# Redesigning a helical minibinder, mutation by mutation

The target is the JAB1/MPN/MOV34 metalloenzyme domain-containing protein from unclassified Candidatus Bathyarchaeota.

Target sequence: MILRITREQNRLLLKETRKRWPEEACGLLFGDVSGKEAVVKKVVMVRNVLESPTNFQVDPEEFLKELSKAEKEGMQFIGFFHSHPAAPQPSPTDVRYMRLWPGDIWLVISSVDYSMKAYRIVDDELAGLHVEITDE

Starting binder sequence: MSFYKYLILLYQLLQYLAGKDGDVSDEQFDLVVDFLERAKKSDASGEFTDEIEEFIAELKNSKLSKKEKIKMAADFVDELIDKYEKKKQ

Predicted starting complex, target first:
Amino acid sequence: MILRITREQNRLLLKETRKRWPEEACGLLFGDVSGKEAVVKKVVMVRNVLESPTNFQVDPEEFLKELSKAEKEGMQFIGFFHSHPAAPQPSPTDVRYMRLWPGDIWLVISSVDYSMKAYRIVDDELAGLHVEITDE
Amino acid sequence: MSFYKYLILLYQLLQYLAGKDGDVSDEQFDLVVDFLERAKKSDASGEFTDEIEEFIAELKNSKLSKKEKIKMAADFVDELIDKYEKKKQ
């Protein structure tokens, strides 16, 4: 599976990561999902209820409100974005949270070097996936 | 979004609303009802559809406070999650 984000979405994600530092930024990804690719059409920045530089949890009220809006617009939930104050990989605590969302995509952005990687839980194991930045 | 994922997300919202100080707003309650309806519609097997529909009707007809209804809904959704997980074993 490939996660596709636009150049402008990439710019917005990096901007949010800088803006929220030293706290972890987080957000929701919506768009079109098929068996081979997830195409992000909408990025929604949401409150990190932990207000922590090392951990995050998406505000469940914001999540459901934004999910309702996105579904009414004909989009599917793809997964989450969050920033991380080291390499762009989830912490053990993050992975426990991710296990509640098997198959959904987790885009992780380093707040140190602004690199990004994507992951999902497949068969209860963490798996990486390819991120492609597109012009549209 | 799958039936199980709707239940997990709804339970997280319900626990948040039940555990915070203050009253539950009309908007927050409407969100809970909206997502109970979405969960019902996502039940492809139909196994839980009637149970969820009856529960929604109970919430709407009850004279309980919104906070009490949220706690009742949390218990209901927790039970649905348990039933769903037991069937997967």
């Amino acid at each position: 599976m490939i996660l596709r984000i636009t150049r402008e979405q990439n710019r917005l994600l990096l901007k949010e990561t800088r803006k929220r530092w030293p706290e972890e930024a987080c957000g929701l990804l919506f768009g079109d999902v098929s068996g081979k690719e997830a195409v992000v059409k909408k990025v929604v920045m949401v409150r990190n209820v932990l207000e922590s530089p090392t951990n995050f949890q998406v505000d469940p009220e914001e999540f459901l409100k934004e999910l309702s809006k996105a579904e009414k617009e004909g989009m599917q939930f793809i997964g989450f974005f969050h920033s991380h104050p080291a390499a762009p990989q989830p912490s053990p605590t993050d992975v426990r949270y991710m296990r509640l969302w098997p198959g959904d995509i987790w885009l992780v952005i380093s707040s140190v070097d602004y690199s990004m990687k994507a992951y999902r839980i497949v068969d209860d194991e963490l798996a990486g996936l390819h991120v492609e930045i597109t012009d549209e | 979004m799958s039936f199980y994922k709707y239940l997990i997300l709804l339970y997280q919202l319900l626990q948040y609303l039940a555990g915070k100080d203050g009253d539950v707003s009309d908007e927050q309650f409407d969100l809970v009802v909206d997502f109970l309806e979405r969960a019902k519609k996502s039940d492809a097997s139909g196994e839980f559809t009637d149970e969820i529909e009856e529960f929604i009707a109970e919430l709407k007809n009850s004279k309980l406070s919104k906070k009490e209804k949220i706690k009742m809904a949390a218990d209901f959704v927790d039970e649905l999650i348990d039933k769903y997980e037991k069937k997967k074993q």

The structures and binding changes described here are all computed by structure prediction; none has been measured in the lab.

## Isoleucine in place of Ala57

Isoleucine in place of Ala57 is predicted to have no real effect on binding. Position 57 is on the binder's third helix, where neither the old alanine nor the new isoleucine makes a steady contact with the target. The mutation adds greasy bulk, but away from the interface. The only recorded shift is elsewhere: binder Arg38 is no longer modelled close to the like-charged target Lys72. That does not move the prediction noticeably, and the starting design remains the template.

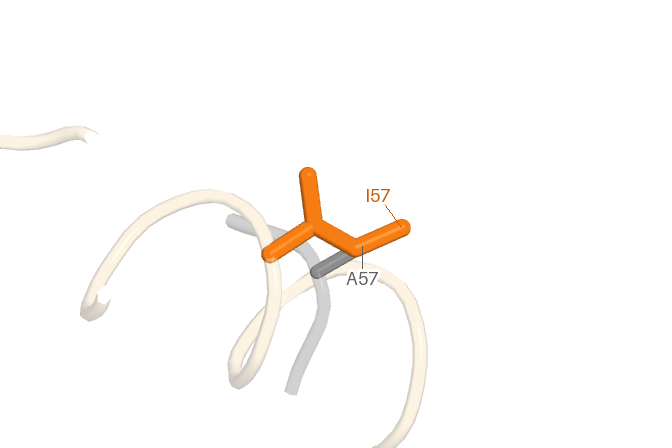
Isoleucine in place of Ala57, with the old side chain in gray and the new one in orange; target residues would be blue, but none is close enough to be drawn. Here and below, any dashes link polar atoms that lie close in one sampled model; the discussion ignores those that don't recur across predictions.

## Lysine in place of Leu64

A change is made to a loop of the binder: lysine in place of Leu64. The predicted outcome for binding is essentially no change. Neither side chain reaches the target steadily, so swapping a greasy residue for a charged one has little to act on at the interface. Binder Lys5, on the first helix, now also packs against target Asp104, but this brings no clear gain. The template stays as it was.

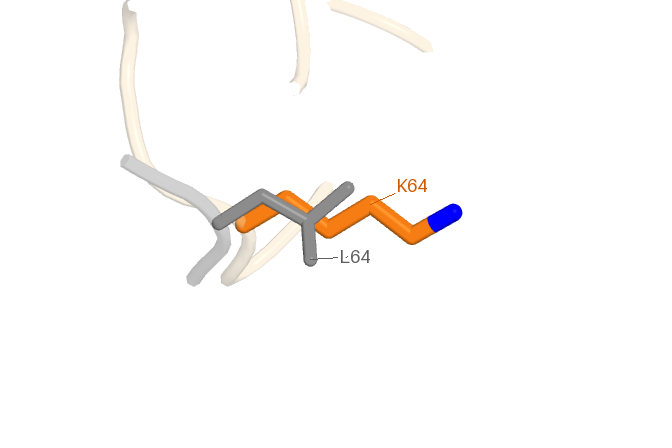
Lysine in place of Leu64, with no target residue close enough to be drawn.

## Arginine in place of Lys5, phenylalanine in place of Leu9, alanine in place of Arg38

For binding to the target, the combination of arginine in place of Lys5, phenylalanine in place of Leu9 and alanine in place of Arg38 is predicted to be detrimental. In the template, Lys5 hydrogen-bonds to the backbone of target Pro102 and forms a salt bridge with Asp104. Leu9 packs against Phe63, Leu64 and Trp101. Arg38, on the second helix, hydrogen-bonds to Ser68 and pairs with Glu71, though it also sits near Lys72.

With all three changed, the model finds no reliable way to dock the binder, so the new contacts cannot be read. Alanine has no charge with which to pair with Glu71, which may be part of the problem, but the three effects cannot be separated. The mutations are dropped.

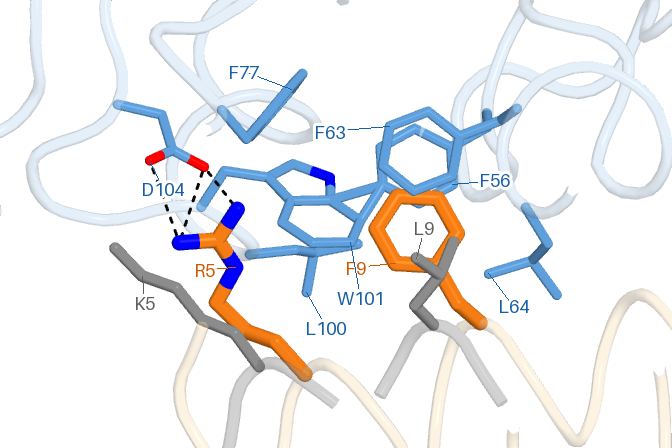
Arginine in place of Lys5 and phenylalanine in place of Leu9, shown near target residues Phe63, Leu64, Trp101 and Asp104.

## Lysine in place of Tyr16, glutamine in place of Glu27

As a result of lysine in place of Tyr16 together with glutamine in place of Glu27, predicted affinity increases. Tyr16, on the first helix, packs against target Pro60. Lys16 keeps that packing and adds salt bridges with Asp59 and Glu61. On the second helix, Glu27 gives up its salt bridge with target Lys65, and Gln27 makes no steady contact in its place.

A plausible reading is that a positive charge at position 16 suits the acidic residues around Pro60. Since the mutations arrive together, neither can claim the gain alone. This design becomes the template.

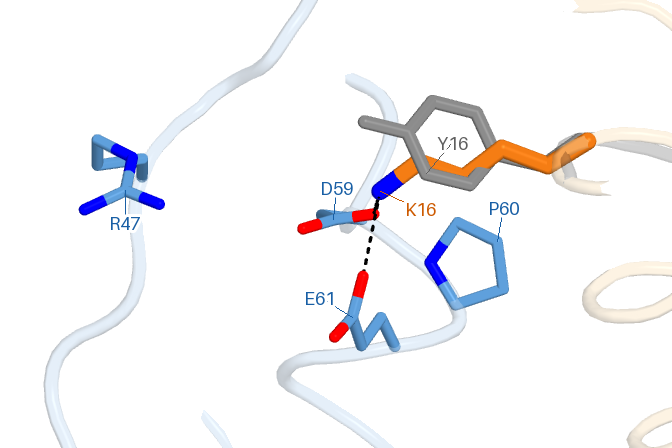
Lysine in place of Tyr16, shown with target residues Asp59, Pro60 and Glu61.

## Isoleucine in place of Lys5, alanine in place of Leu9, valine in place of Arg38

Looking at isoleucine in place of Lys5, alanine in place of Leu9 and valine in place of Arg38, the predicted binding verdict is strongly unfavorable. Two charged residues become greasy, and Leu9 is cut down to a small side chain. The template's Lys5 and Arg38 pair with target Asp104 and Glu71, while Leu9 covers Phe63, Leu64 and Trp101.

No trustworthy docked arrangement emerges, so there are no new contacts to compare. Isoleucine and valine cannot form salt bridges, which probably contributes to the large drop, but the share of each mutation is unknown. The template is unchanged.

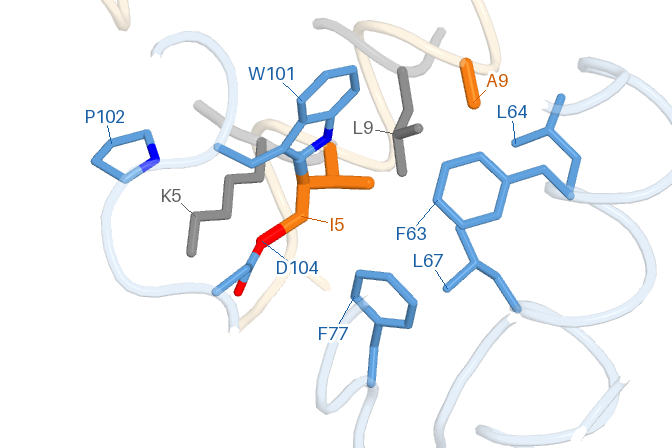
Isoleucine in place of Lys5 and alanine in place of Leu9, shown near target residues Phe63, Leu64, Trp101 and Asp104.

## Isoleucine in place of Leu9

Quick pass on isoleucine in place of Leu9: it seems binding-neutral in the prediction. Leu9 lies on the first helix against target Phe63, Leu64 and Trp101. Ile9 keeps all three contacts and adds packing on Pro60. The two side chains are similar in size and equally greasy, which likely explains why the swap matters so little. The template keeps its leucine.

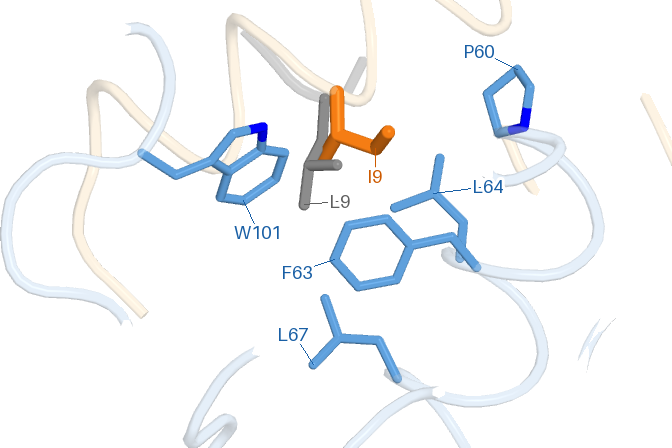
Isoleucine in place of Leu9, shown with target residues Pro60, Phe63, Leu64 and Trp101.

## Arginine in place of Tyr6

Arginine in place of Tyr6 is predicted to improve binding. Tyr6, on the first helix, hydrogen-bonds to target Glu71. Arg6 replaces that bond with a salt bridge to the same residue, and binder Arg38 now packs against Lys72 as well. A positive side chain is a natural partner for a glutamate, so the charge pairing is a likely source of the gain. Arg6 is carried forward in the new template.

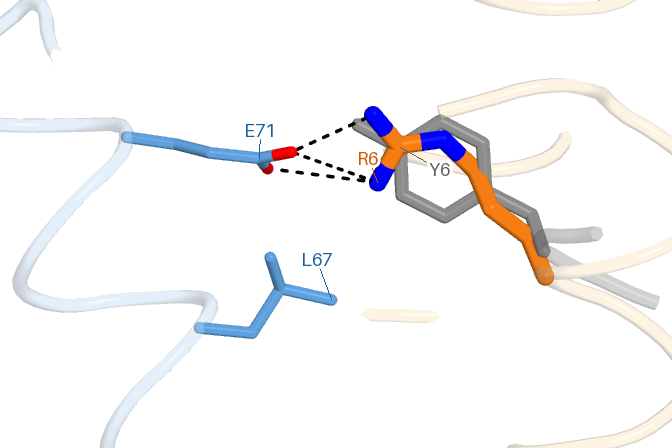
Arginine in place of Tyr6, shown with target residues Leu67 and Glu71.

## Arginine in place of Lys16

A change is made to the binder's first helix: arginine in place of Lys16. The predicted outcome for binding is about level. Lys16 forms salt bridges with target Asp59 and Glu61 and packs on Pro60. Arg16 keeps only the packing, and neighboring Gln12 loses its own contact with Pro60.

On contacts alone one might expect a decline, so they do not explain the result. Both side chains are positively charged, however, and that shared character may be enough near these acids. Lys16 stays in the template.

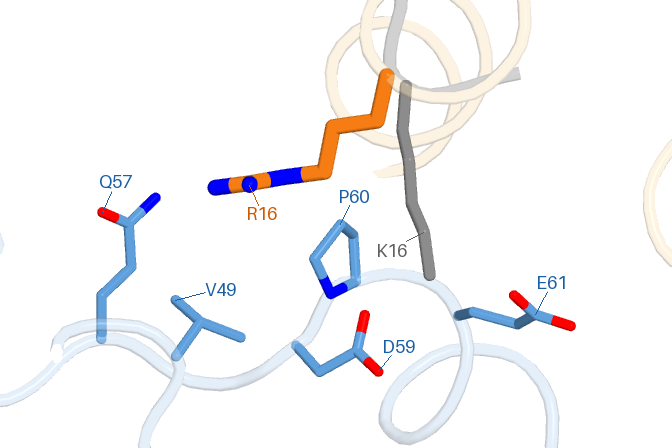
Arginine in place of Lys16, shown with target residues Asp59, Pro60 and Glu61.

## Threonine in place of Ser25

For binding to the target, threonine in place of Ser25 is predicted to be neutral. This loop position has no steady contact with the target before or after the mutation. Threonine is slightly larger than serine and keeps its hydroxyl group, so this is a mild change in a place the target does not feel. The template does not change.

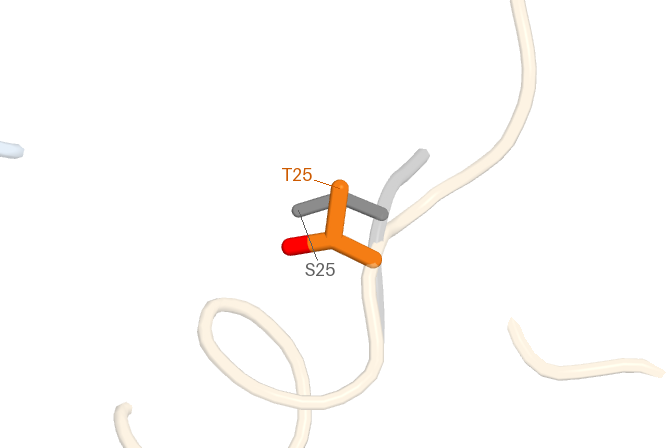
Threonine in place of Ser25, with no target residue close enough to be drawn.

## Asparagine in place of Ile8, isoleucine in place of Phe29, methionine in place of Phe35

As a result of asparagine in place of Ile8, isoleucine in place of Phe29 and methionine in place of Phe35, predicted affinity increases. Only position 35, on the second helix, touches the target. Phe35 packs against Leu64 and Leu67, whereas Met35 packs against Leu64 and Ser68. Positions 8 and 29 make no steady contact in either version.

The contacts shift rather than multiply, so they do not account for the gain, and nothing here isolates one mutation from the others. All three enter the template.

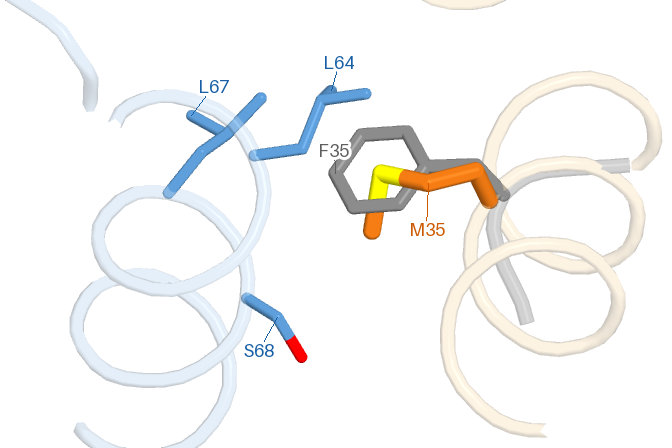
Methionine in place of Phe35, shown with target residues Leu64, Leu67 and Ser68.

## Phenylalanine in place of Leu17

Looking at phenylalanine in place of Leu17, the predicted binding verdict is strongly unfavorable. Leu17 is on the first helix and makes only marginal contact with target Glu61, so little direct binding is at stake. Yet with Phe17 the model no longer settles on a dependable docked arrangement. The bulkier ring may be hard to accommodate at this position, but the contacts do not show why the loss is so large. Leu17 is retained.

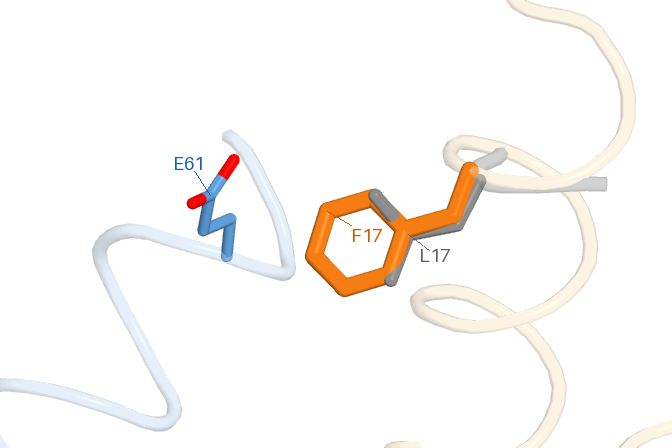
Phenylalanine in place of Leu17, shown with target residue Glu61.

## Isoleucine in place of Gln12

Quick pass on isoleucine in place of Gln12: it seems to hurt binding, according to the prediction. Gln12 packs against target Pro60 from the first helix, and Ile12 does the same. The differences appear in its neighbors: binder Met1 loses its packing on Phe63, and Leu9 loses its packing on Pro60. Those lost greasy contacts may underlie the decline. The template keeps glutamine.

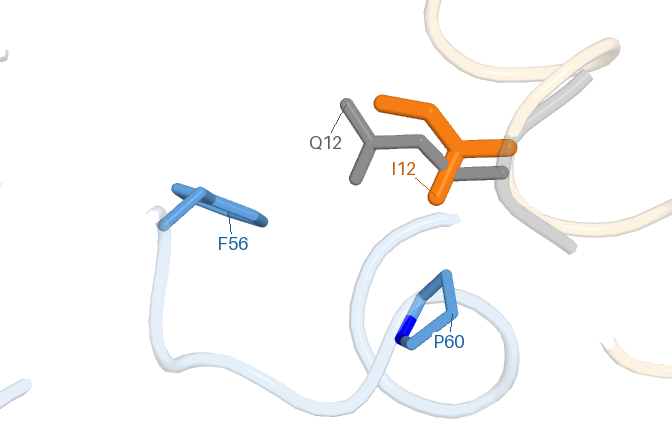
Isoleucine in place of Gln12, shown with target residues Phe56 and Pro60.

## Phenylalanine in place of Leu13

Phenylalanine in place of Leu13 is predicted to improve binding. Position 13 faces the target from the first helix, and both side chains pack against Glu61 and Leu64. The list of partners is therefore identical. Phenylalanine is larger and aromatic, so it may simply cover more of the same surface. Phe13 joins the template.

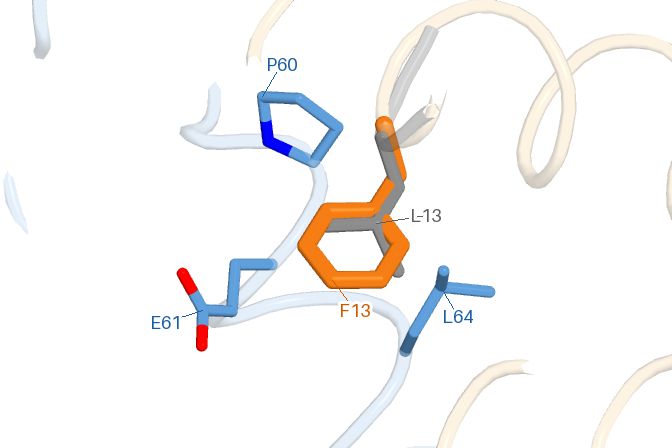
Phenylalanine in place of Leu13, shown with target residues Pro60, Glu61 and Leu64.

## Arginine in place of Lys40

A change is made to the binder's second helix: arginine in place of Lys40. The predicted outcome for binding is no meaningful change. Neither residue makes a steady contact with the target, and the positive charge is preserved. With the chemistry conserved and no partner nearby, a flat result is unsurprising. The template stays put.

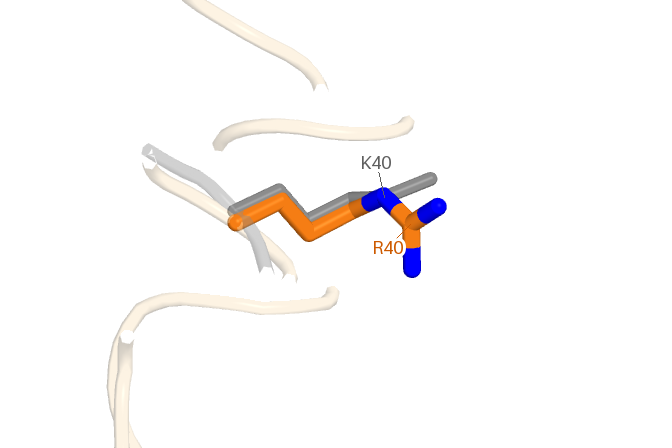
Arginine in place of Lys40, with no target residue close enough to be drawn.

## Glutamine in place of Arg38

For binding to the target, glutamine in place of Arg38 is predicted to be detrimental. Arg38 holds a salt bridge with target Glu71 and packs on Lys72, despite the like charge there. Gln38 makes only slight contact with Glu71. Nearby, binder Asp34 picks up a salt bridge with Lys72, but this does not make up the difference.

Glutamine is polar but uncharged, so losing the charge pairing with Glu71 is the likeliest cause. Arg38 remains in the template.

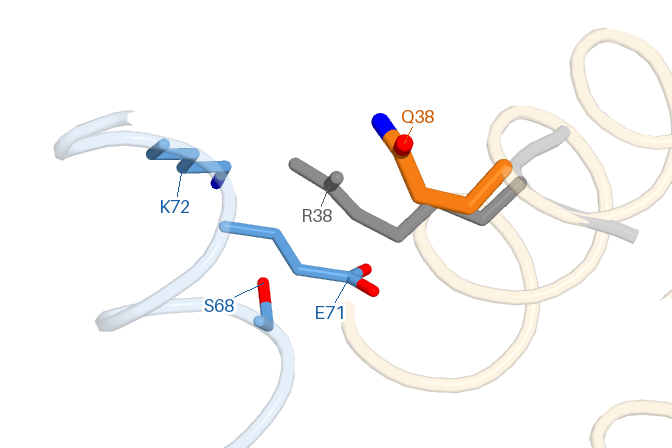
Glutamine in place of Arg38, shown with target residues Ser68, Glu71 and Lys72.

## Proline in place of Ser65

As a result of proline in place of Ser65, predicted affinity holds roughly steady. The residue is in a loop and has no steady contact with the target in either form. Proline is more rigid than serine, but the prediction shows no appreciable consequence for binding. The template is kept.

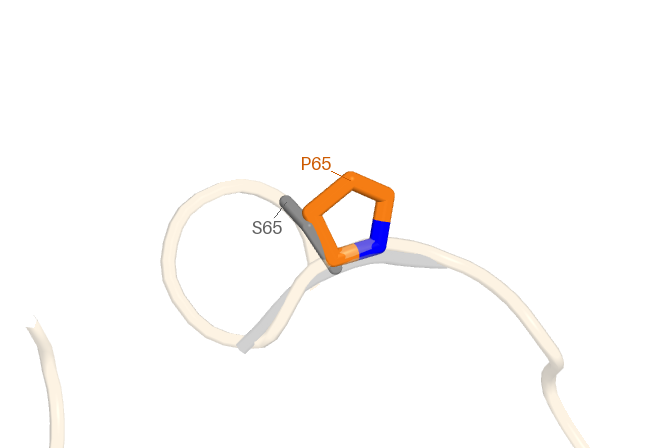
Proline in place of Ser65, with no target residue close enough to be drawn.

## Alanine in place of Met35

Looking at alanine in place of Met35, the predicted binding verdict is favorable. Met35 packs against target Leu64 and Ser68 from the second helix. Ala35 makes only a faint contact with Leu64, while binder Arg38 now packs on Ser68. The smaller side chain may leave Arg38 room to do so, which would explain how trimming a contact residue can help. Ala35 goes into the template.

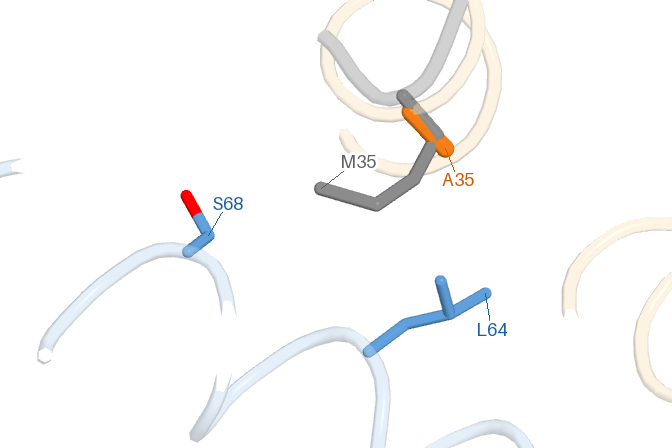
Alanine in place of Met35, shown with target residues Leu64 and Ser68.

## Tryptophan in place of Lys5, asparagine in place of Phe13, tyrosine in place of Asp34

Quick pass on tryptophan in place of Lys5, asparagine in place of Phe13 and tyrosine in place of Asp34: together they seem to hurt binding badly in the prediction. In the template, Lys5 packs on target Trp101 and Pro102, hydrogen-bonds to the Pro102 backbone and pairs with Asp104. Phe13 covers Pro60, Glu61 and Leu64, and Asp34 hydrogen-bonds to Ser68.

The altered binder has no dependable docked arrangement. Tryptophan cannot replace lysine's charge, and asparagine is a poor substitute for a greasy ring, but the damage cannot be divided among the three. The template survives intact.

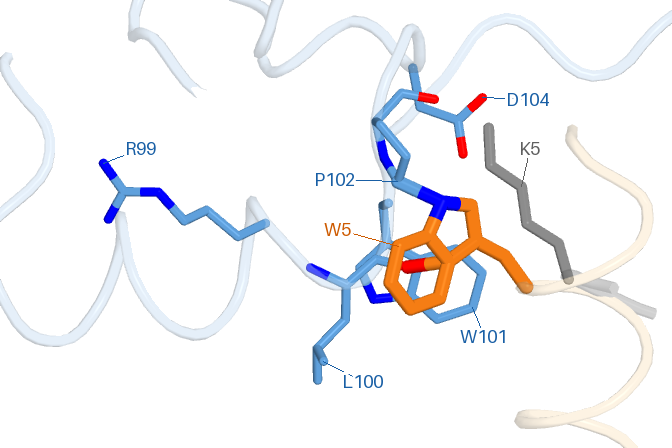
Tryptophan in place of Lys5, shown with target residues Trp101, Pro102 and Asp104.

## The final design

The best design is the template left by alanine at position 35. Relative to the start it carries Arg6, Asn8, Phe13, Lys16, Gln27, Ile29 and Ala35, and its predicted binding is far better.

Final binder sequence: MSFYKRLNLLYQFLQKLAGKDGDVSDQQIDLVVDALERAKKSDASGEFTDEIEEFIAELKNSKLSKKEKIKMAADFVDELIDKYEKKKQ

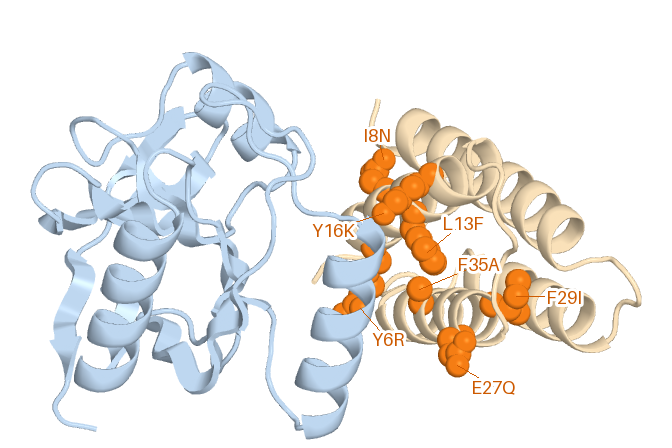
The whole final complex, with the target in pale blue, the binder in pale orange and the side chains that differ from the start as orange spheres.

## What this target wants from a binder

The predictions favor a greasy strip on the binder's first helix, flanked by positive charges. Position 9 wants a medium-sized greasy side chain against Phe63 and Leu64; leucine and isoleucine serve about equally. Position 13 favors phenylalanine over leucine. Position 12 favors glutamine over isoleucine, even though both reach Pro60.

The charges answer acidic residues on the target. Arginine at position 6 and arginine at position 38 both pair with Glu71, and replacing Arg38 with glutamine alone is predicted to cost binding. Lysine at position 5 reaches Asp104 and the Pro102 backbone; every replacement there coincides with a decline, but always alongside other mutations. At position 16, near Asp59 and Glu61, lysine and arginine score alike, so positive charge seems to matter more than the exact side chain.

On the second helix, position 35 favors alanine over methionine: more bulk at an interface is not always better. Leu17 is best left alone, since phenylalanine there is predicted to be very costly despite minimal target contact. The single mutations tested at positions 25, 40, 57, 64 and 65, all away from the target, change little, so the predictions favor spending effort on the contact face instead.